Designing a minibinder against 5-formyltetrahydrofolate cyclo-ligase

A protein surface that mixes greasy and charged side chains poses an awkward chemical problem. A binder must cover the hydrocarbon without stranding the nearby polar groups, which need new partners if they lose their water. Our example is a mostly helical site on 5-formyltetrahydrofolate cyclo-ligase from Nitrososphaera, and our binder has 63 residues.

The target sequence, which may be one domain of the enzyme: MARRDALAPLDIEQQSVLVQESVAQSKEFEQAQVIGAYYPKGSEVRTALLIGIAKDQGKKVALPRTEGSDMRFYEYEPADKLVQGNFGIMEPAPKRLVQHIDLVLVPGVAFDRKGCRIGYGKGYYDRFISEGRSSFSMGLAYSIQIVNEGLPSGRLDRKLDALATENGIMYF

The starting binder: SMEEERRKLLKELRKFKATFGKKSEEGKMLQRLERILEKAKTREHFDAAADLVEKHMAMFAAQ

Co-folded model of the target and the binder:
Amino acid sequence: MARRDALAPLDIEQQSVLVQESVAQSKEFEQAQVIGAYYPKGSEVRTALLIGIAKDQGKKVALPRTEGSDMRFYEYEPADKLVQGNFGIMEPAPKRLVQHIDLVLVPGVAFDRKGCRIGYGKGYYDRFISEGRSSFSMGLAYSIQIVNEGLPSGRLDRKLDALATENGIMYF
Amino acid sequence: SMEEERRKLLKELRKFKATFGKKSEEGKMLQRLERILEKAKTREHFDAAADLVEKHMAMFAAQ
Repeated sequence: MARRDALAPLDIEQQSVLVQESVAQSKEFEQAQVIGAYYPKGSEVRTALLIGIAKDQGKKVALPRTEGSDMRFYEYEPADKLVQGNFGIMEPAPKRLVQHIDLVLVPGVAFDRKGCRIGYGKGYYDRFISEGRSSFSMGLAYSIQIVNEGLPSGRLDRKLDALATENGIMYF
Repeated sequence: SMEEERRKLLKELRKFKATFGKKSEEGKMLQRLERILEKAKTREHFDAAADLVEKHMAMFAAQ
């Protein structure tokens, strides 16, 4: 189970605010015109505040949809357009495909201090990143999810460019 | 209107915040949320900020 599941609900909300504000203040977010976000599942870092900030600034926000072995991003629609997709994850309707993401926000189960992460085992984000469909990849995590021993990685796994936690942003 | 909602919620938030010390962890977070709520421009950003304010007030009150 993910270490983030041990956090109390208040800690999830408080730490998520800190993570999202750190991302919003970063040059990568400031410069991005297209943000690839996600709809949080369970204890994942929340994204609604960051999506709101992006919308205020006139940025395009896209959410992922899994389609077979591929993951594609579609422009964000209000909540009434999200449907439950594979793995119980809320997904956008596949109407307005976004081909390139300036900043992709990446969830995960565990992270290390070298840019490696463990996701849900299907490799969707790893493939998306490795295929050059994003300019910058930033993991969103609570510091409790960082493992000090390093994570195993395959030779084809793609490392994140940065990791944002409640303590700030690590760049790799 | 969104501005009437903002004014009402800010009034409640400021009153609630005053029950904490400025340097307490609760006070610091409530001050941060006040700034976030004040800056929200679109309905989507405002709704996200308002939800955070309401959640934190409820959770801090229950401690």

Every structure and every effect on binding here is computed rather than measured.

At the start, the binder meets the target with its second and third helices and the loop between them. The third helix runs from target K55 and D56, past target L49 and V17, to target L10. Each mutant is built on the running best and compared with it.

The first mutant carries G21->P in a loop and E25->I in the second helix. Neither original residue is in steady contact with the target. With these substitutions, the binder is predicted to bind the target more avidly, and this becomes the running best. P21 stays clear of the target, while I25 just grazes target Q14. Proline may stiffen the loop, or isoleucine may suit the rim better than a charge, but the contacts explain little and we cannot divide the credit.

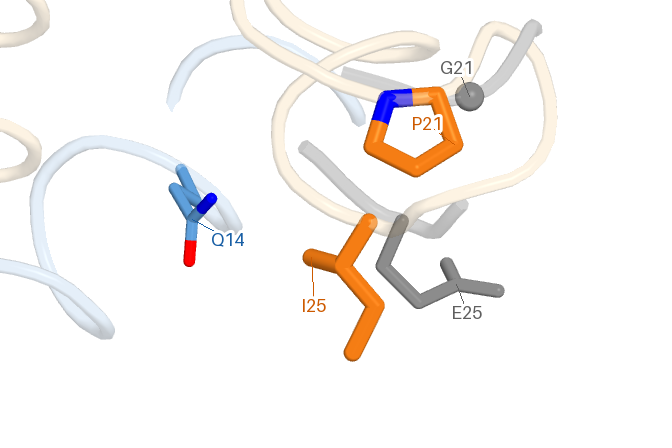
E25->I and G21->P with target Q14, showing old side chains in gray, new ones in orange and target residues in blue. Each close-up shows one of several predicted models, with close polar atoms joined by dashes; the text follows the consensus of the predictions, so the two can differ.

Let's talk about E12->K, I36->L and A48->V together. Binder E12 makes no lasting contact, I36 lies against target E21 and L49, and binder A48 meets the target's own A48. The combination is predicted to hurt binding. K12 remains out of contact, L36 keeps target L49 but loses E21, and V48 reaches both target A48 and L49. Binder M29 also picks up target L18. Either reshaped interface side chain might fit less well, but this mutant cannot tell us which.

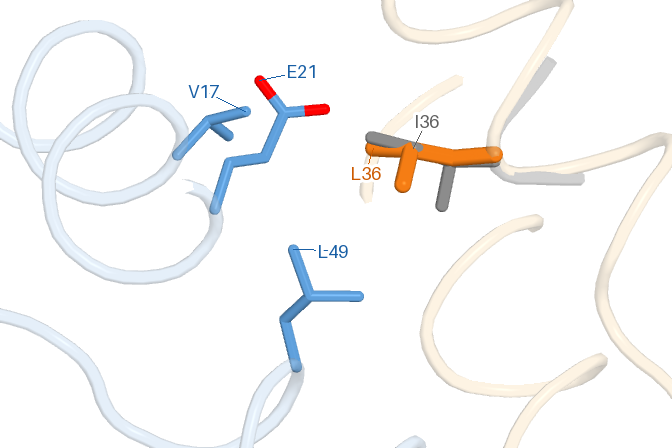
I36->L with target V17, E21 and L49.

Now take A48->V alone, replacing the binder methyl group that faces target A48. This variant is expected to bind the target worse. Valine again adds target L49 and binder M29 again gains target L18, but binder E44 loses target K55. A likely reading is that the helices approach too closely here for a branched side chain, which nudges them out of place. Touching more of the target need not mean fitting it better.

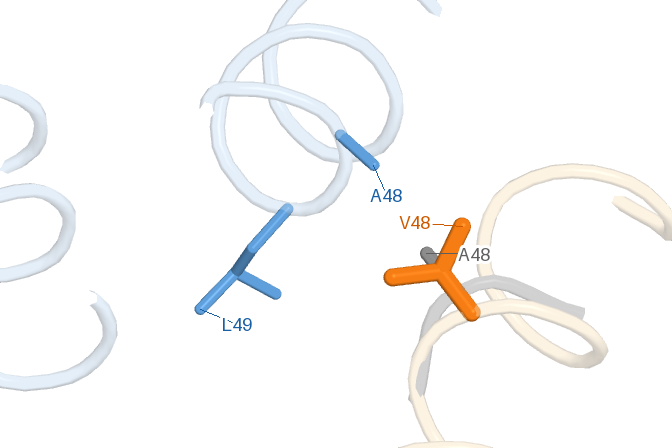
A48->V with target A48 and L49.

The next mutant pairs I36->L with H56->F. Binder I36 rests on target E21 and L49, and H56, in the third helix, rests on target E13. With this pair, the binder is predicted to bind much less avidly. The prediction yields no reliable arrangement of the complex, so there are no new contacts to inspect, and we cannot pin the loss on either substitution.

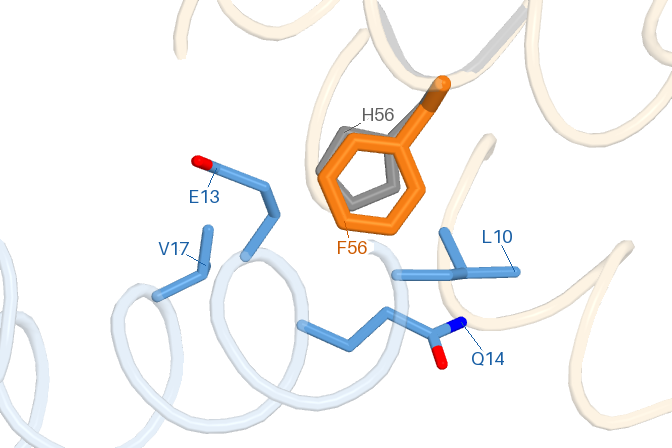
H56->F with target L10, E13, Q14 and V17, with the mutant laid onto the earlier design's pose.

Let's talk about K17->R, I36->M and M59->F. Binder K17 has no steady partner, I36 covers target E21 and L49, and M59 touches target L10. These substitutions are expected to hurt binding badly, and the binder's placement becomes uncertain. One interface position trades a compact, branched side chain for a flexible one, and another trades flexibility for a rigid ring. Either could spoil the fit.

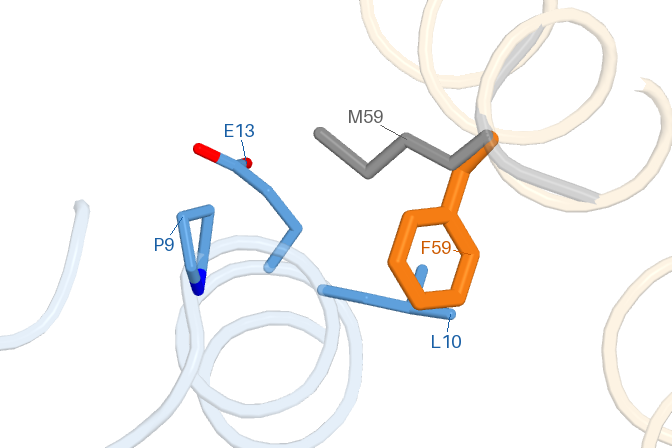
M59->F with target P9, L10 and E13, with the mutant superimposed on the earlier design's pose.

Consider R32->W, E44->Q and H45->Y. Binder R32 lies across target L18 and forms a salt bridge with target E21. Binder E44 touches target K55 and P78, while H45 sits against target G52 and I53 and hydrogen-bonds to target D56. This variant is predicted to bind far worse, and has no dependable bound structure. Tryptophan cannot form the salt bridge, glutamine removes a negative charge near a lysine, and tyrosine may be too long for histidine's place. All are plausible costs, though none is isolated.

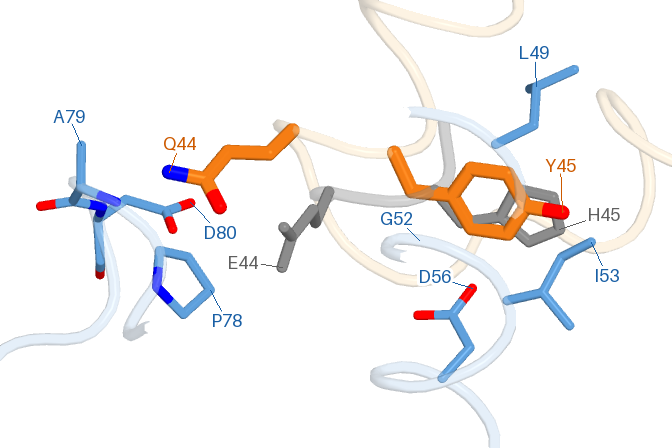
H45->Y and E44->Q with target residues including G52, I53, D56 and P78.

Next come F20->Y and K23->G, at binder loop positions that have no steady contact with the target. With these substitutions, the binder is expected to bind about as before, and the running best stays. The new residues also remain off the interface, which presumably explains the tolerance.

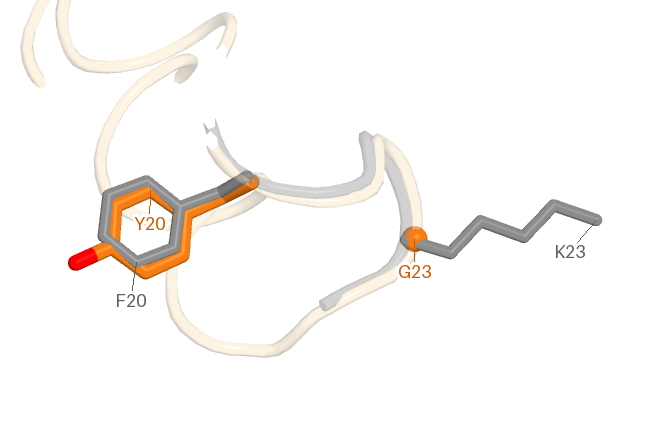
F20->Y and K23->G, with no target residue close enough to be drawn.

Let's talk about R32->N, I36->L and K41->R. Binder R32 touches target L18 and pairs with target E21, I36 touches target E21 and L49, and K41 lies against target D56, hydrogen-bonding to it through the backbone. The predicted harm to binding is large, and no convincing complex emerges. Arginine could in principle keep a backbone bond, whereas asparagine has neither the reach nor the charge for the salt bridge. That makes position 32 a suspect, though I36->L may contribute.

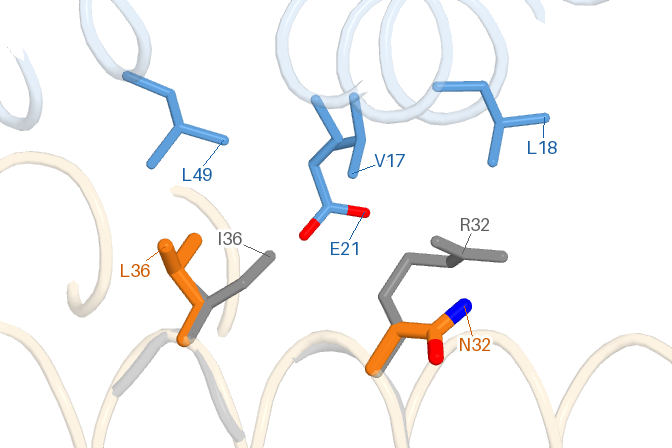
I36->L and R32->N with target V17, L18, E21 and L49, with the mutant laid onto the earlier design's pose.

We turn to K55->I and F60->I in the third helix. Binder K55 forms a salt bridge with target E13, and F60 covers target L10 and Q14. This variant is predicted to bind worse. I55 touches target E13 but cannot answer its charge, and I60 retains target L10 while losing Q14. The lost ion pair and the shorter reach could each account for the decline.

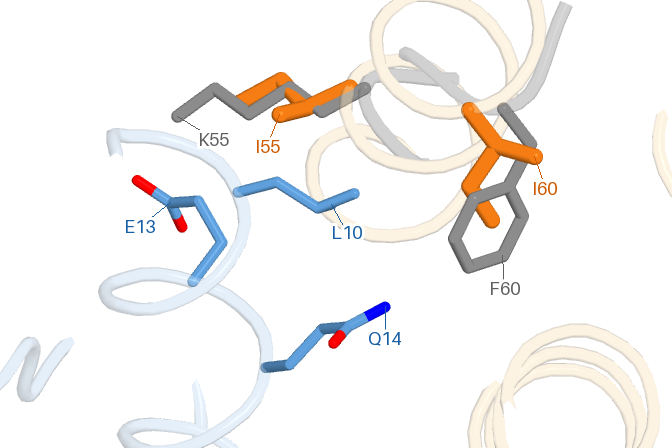
F60->I and K55->I with target L10, E13 and Q14.

Here I36->L is tested by itself, at the position that contacts target E21 and L49. With this substitution, the binder is expected to bind less avidly. Leucine keeps both partners, but binder E44 loses target K55. The two side chains are isomers, so shape is the likely issue: moving the branch outward may shift how the binder sits. This cost may be part of the earlier losses involving leucine here, though it does not explain the size of the largest.

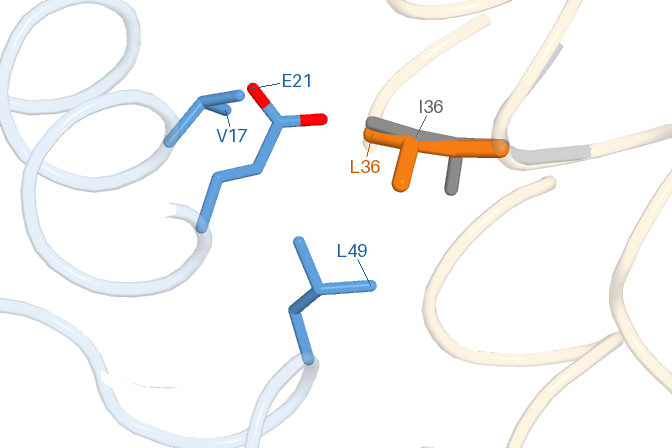
I36->L with target V17, E21 and L49.

Let's talk about L33->S and I36->V. Binder L33 only brushes target V17, while I36 leans on target E21 and L49. The pair is predicted to hurt binding severely, leaving no trustworthy pose. Both substitutions remove hydrocarbon. Valine may fall short of target L49, and serine may weaken the binder's own helical packing.

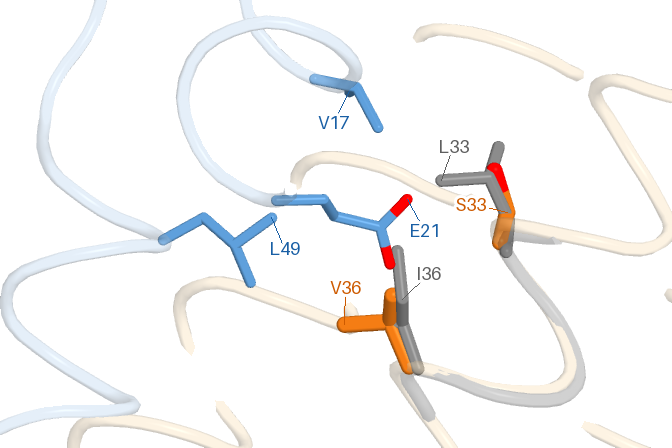
I36->V and L33->S with target V17, E21 and L49, with the mutant overlaid on the earlier design's pose.

Now consider F60->Y, which adds a hydroxyl to the ring lying on target L10 and Q14. This variant is expected to bind better, and becomes the running best. Y60 keeps both contacts and adds a hydrogen bond to target Q14, while binder M29 gains target L18. That last contact also appears in poorer mutants, so the hydrogen bond is the likelier explanation. Tyrosine offers a ring to the leucine and a polar partner to the amide.

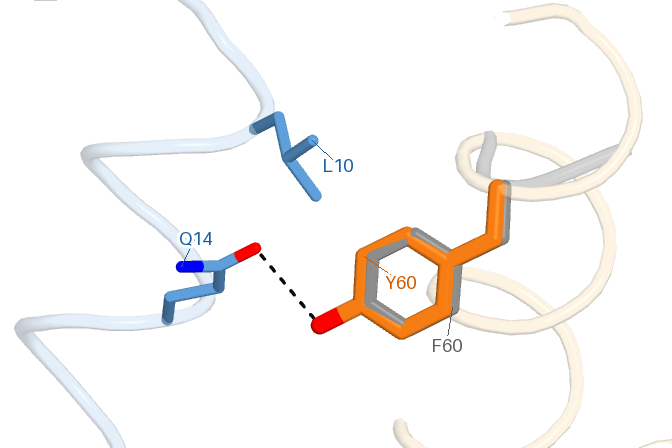
F60->Y with target L10 and Q14.

The next mutant combines R7->K, A49->V and H56->F. Binder R7 and A49 have no steady target contact, and H56 touches target E13. With these substitutions, the binder is predicted to bind more avidly, so we adopt all three into the running best. K7 stays away from the target, V49 skims target L49, and F56 spreads over target L10, E13, Q14 and V17. Binder K55 now lies against target E13 as well as pairing with it. Meanwhile binder M29 loses target L18, I36 loses target E21, and L52 loses target V17.

The broad coverage by F56 is a tempting explanation, but it arrives with other substitutions. Recall too that H56->F fared very poorly alongside I36->L, before Y60 was present. Its value may depend on the residues around it.

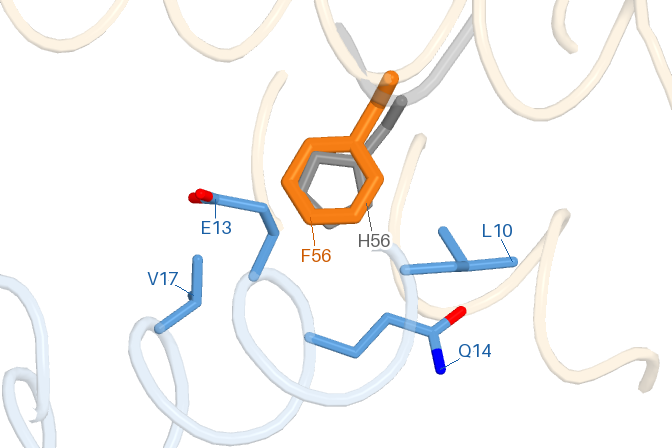
H56->F with target L10, E13, Q14 and V17.

Let's talk about L52->K, K55->R and Y60->E. Binder L52 rests on target L49, K55 pairs with target E13, and Y60 covers target L10 and hydrogen-bonds to target Q14. Together the substitutions are expected to hurt binding greatly, and the complex can no longer be modelled with confidence. Arginine preserves a positive charge, but the other substitutions place charges against target leucines, where shedding water is probably costly.

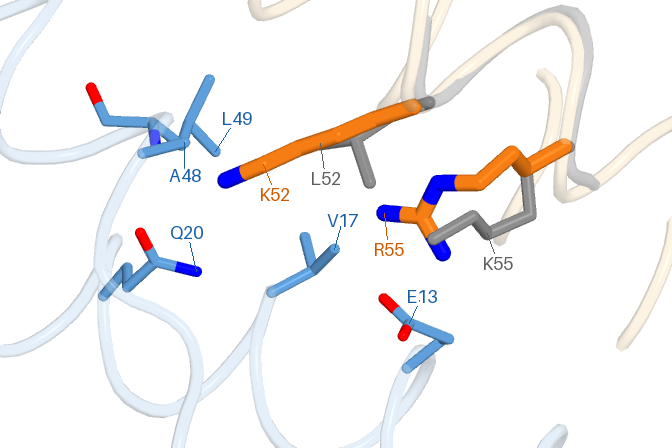
K55->R and L52->K with target E13, V17, Q20, A48 and L49, with the mutant laid onto the earlier design's pose.

Take F56->L, at the binder ring that spans target L10, E13, Q14 and V17. This variant is predicted to bind much worse. L56 only grazes target L10, E13 and Q14. Binder I25, L33 and V49 settle against target Q14, V17 and L49 respectively, but binder R32 loses its salt bridge, T42 its packing against target D56, and A48 its contact with target A48. Hydrophobicity alone seems insufficient: the broad ring may help seat the whole interface.

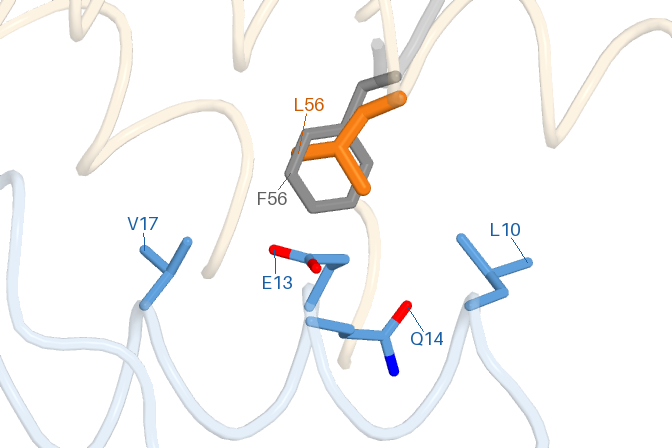
F56->L with target L10, E13, Q14 and V17.

Another mutant brings together M29->L, A40->I and A48->M. Binder M29 lies on target Q14 and V17, A40 lightly touches target D56, and A48 faces target A48. With these substitutions, the binder is expected to bind far less avidly, and no credible pose is found. Crowding at binder position 48 would agree with the valine result, although the other substitutions could also be responsible.

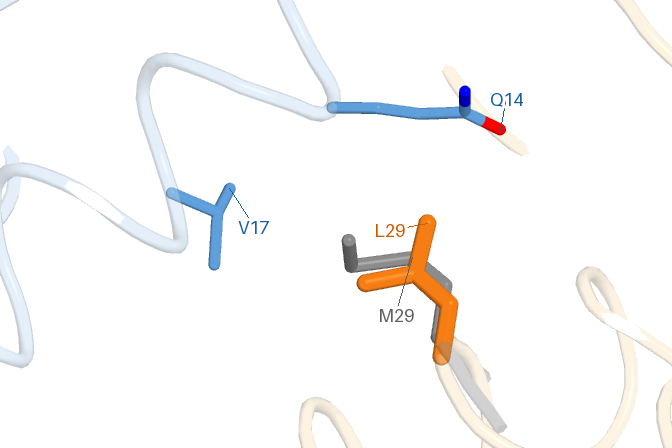
M29->L with target Q14 and V17, with the mutant superimposed on the earlier design's pose.

Let's talk about F56->R, again replacing the ring over target L10, E13, Q14 and V17. It is predicted to hurt binding sharply. R56 makes only glancing contact with target Q14. Binder M29 gains target L18, but I36 loses target L49, and binder K55 loses target E13, salt bridge included. Although target E13 is acidic, arginine does not pair with it. The patch appears to favor a flat nonpolar face, to which the hydrocarbon parts of glutamate and glutamine also offer a surface.

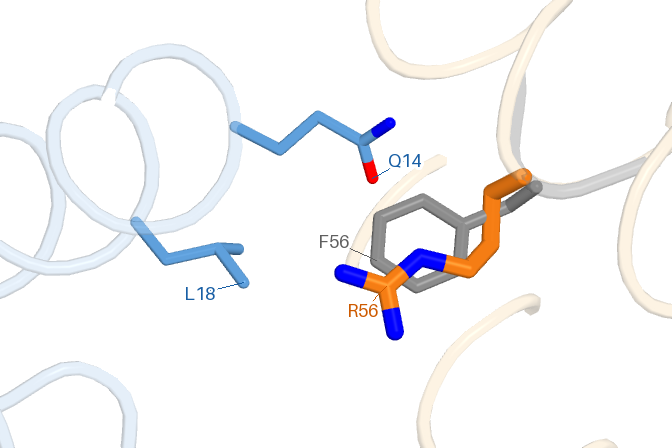
F56->R with target Q14 and L18, with the old binder laid onto the new pose.

The best design overall carries R7->K, G21->P, E25->I, A49->V, H56->F and F60->Y. It is predicted to bind far better than the starting binder, with a confidently modelled interface.

Its sequence: SMEEERKKLLKELRKFKATFPKKSIEGKMLQRLERILEKAKTREHFDAVADLVEKFMAMYAAQ

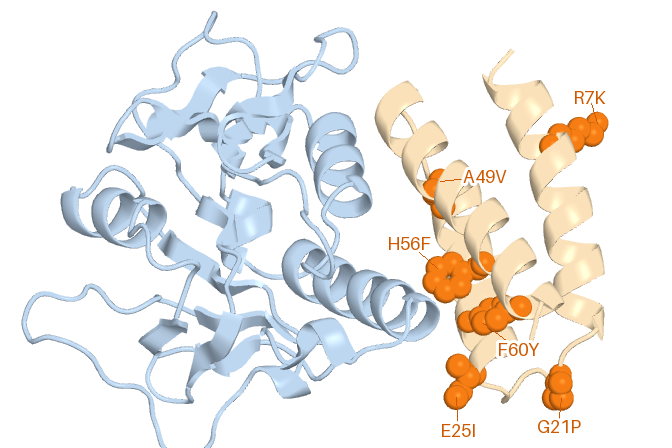
The whole final complex, with the target pale blue, the binder pale orange and the side chains that differ from the start shown as orange spheres.

What does this target want? The predictions favor aromatic rings over target L10, E13, Q14 and V17: phenylalanine at binder position 56, and tyrosine at 60, with its hydrogen bond to target Q14. In the middle, they favor isoleucine at binder position 36, against target L49, and a small alanine at 48. These preferences have support from single substitutions.

The remaining evidence comes from contacts and combined substitutions, so it is less certain. It favors keeping nonpolar binder M29, L52 and M59, positive charges at binder positions 32 and 55 for target E21 and E13, and the hydrogen bonds from binder K41, T42 and H45 to target D56. The predictions argue against extra bulk at binder position 48, leucine at 36, leucine or arginine at 56 and, more tentatively, charges facing target L10 and L49. On this surface, the computed fit depends on the shape of a side chain as well as on how greasy it is.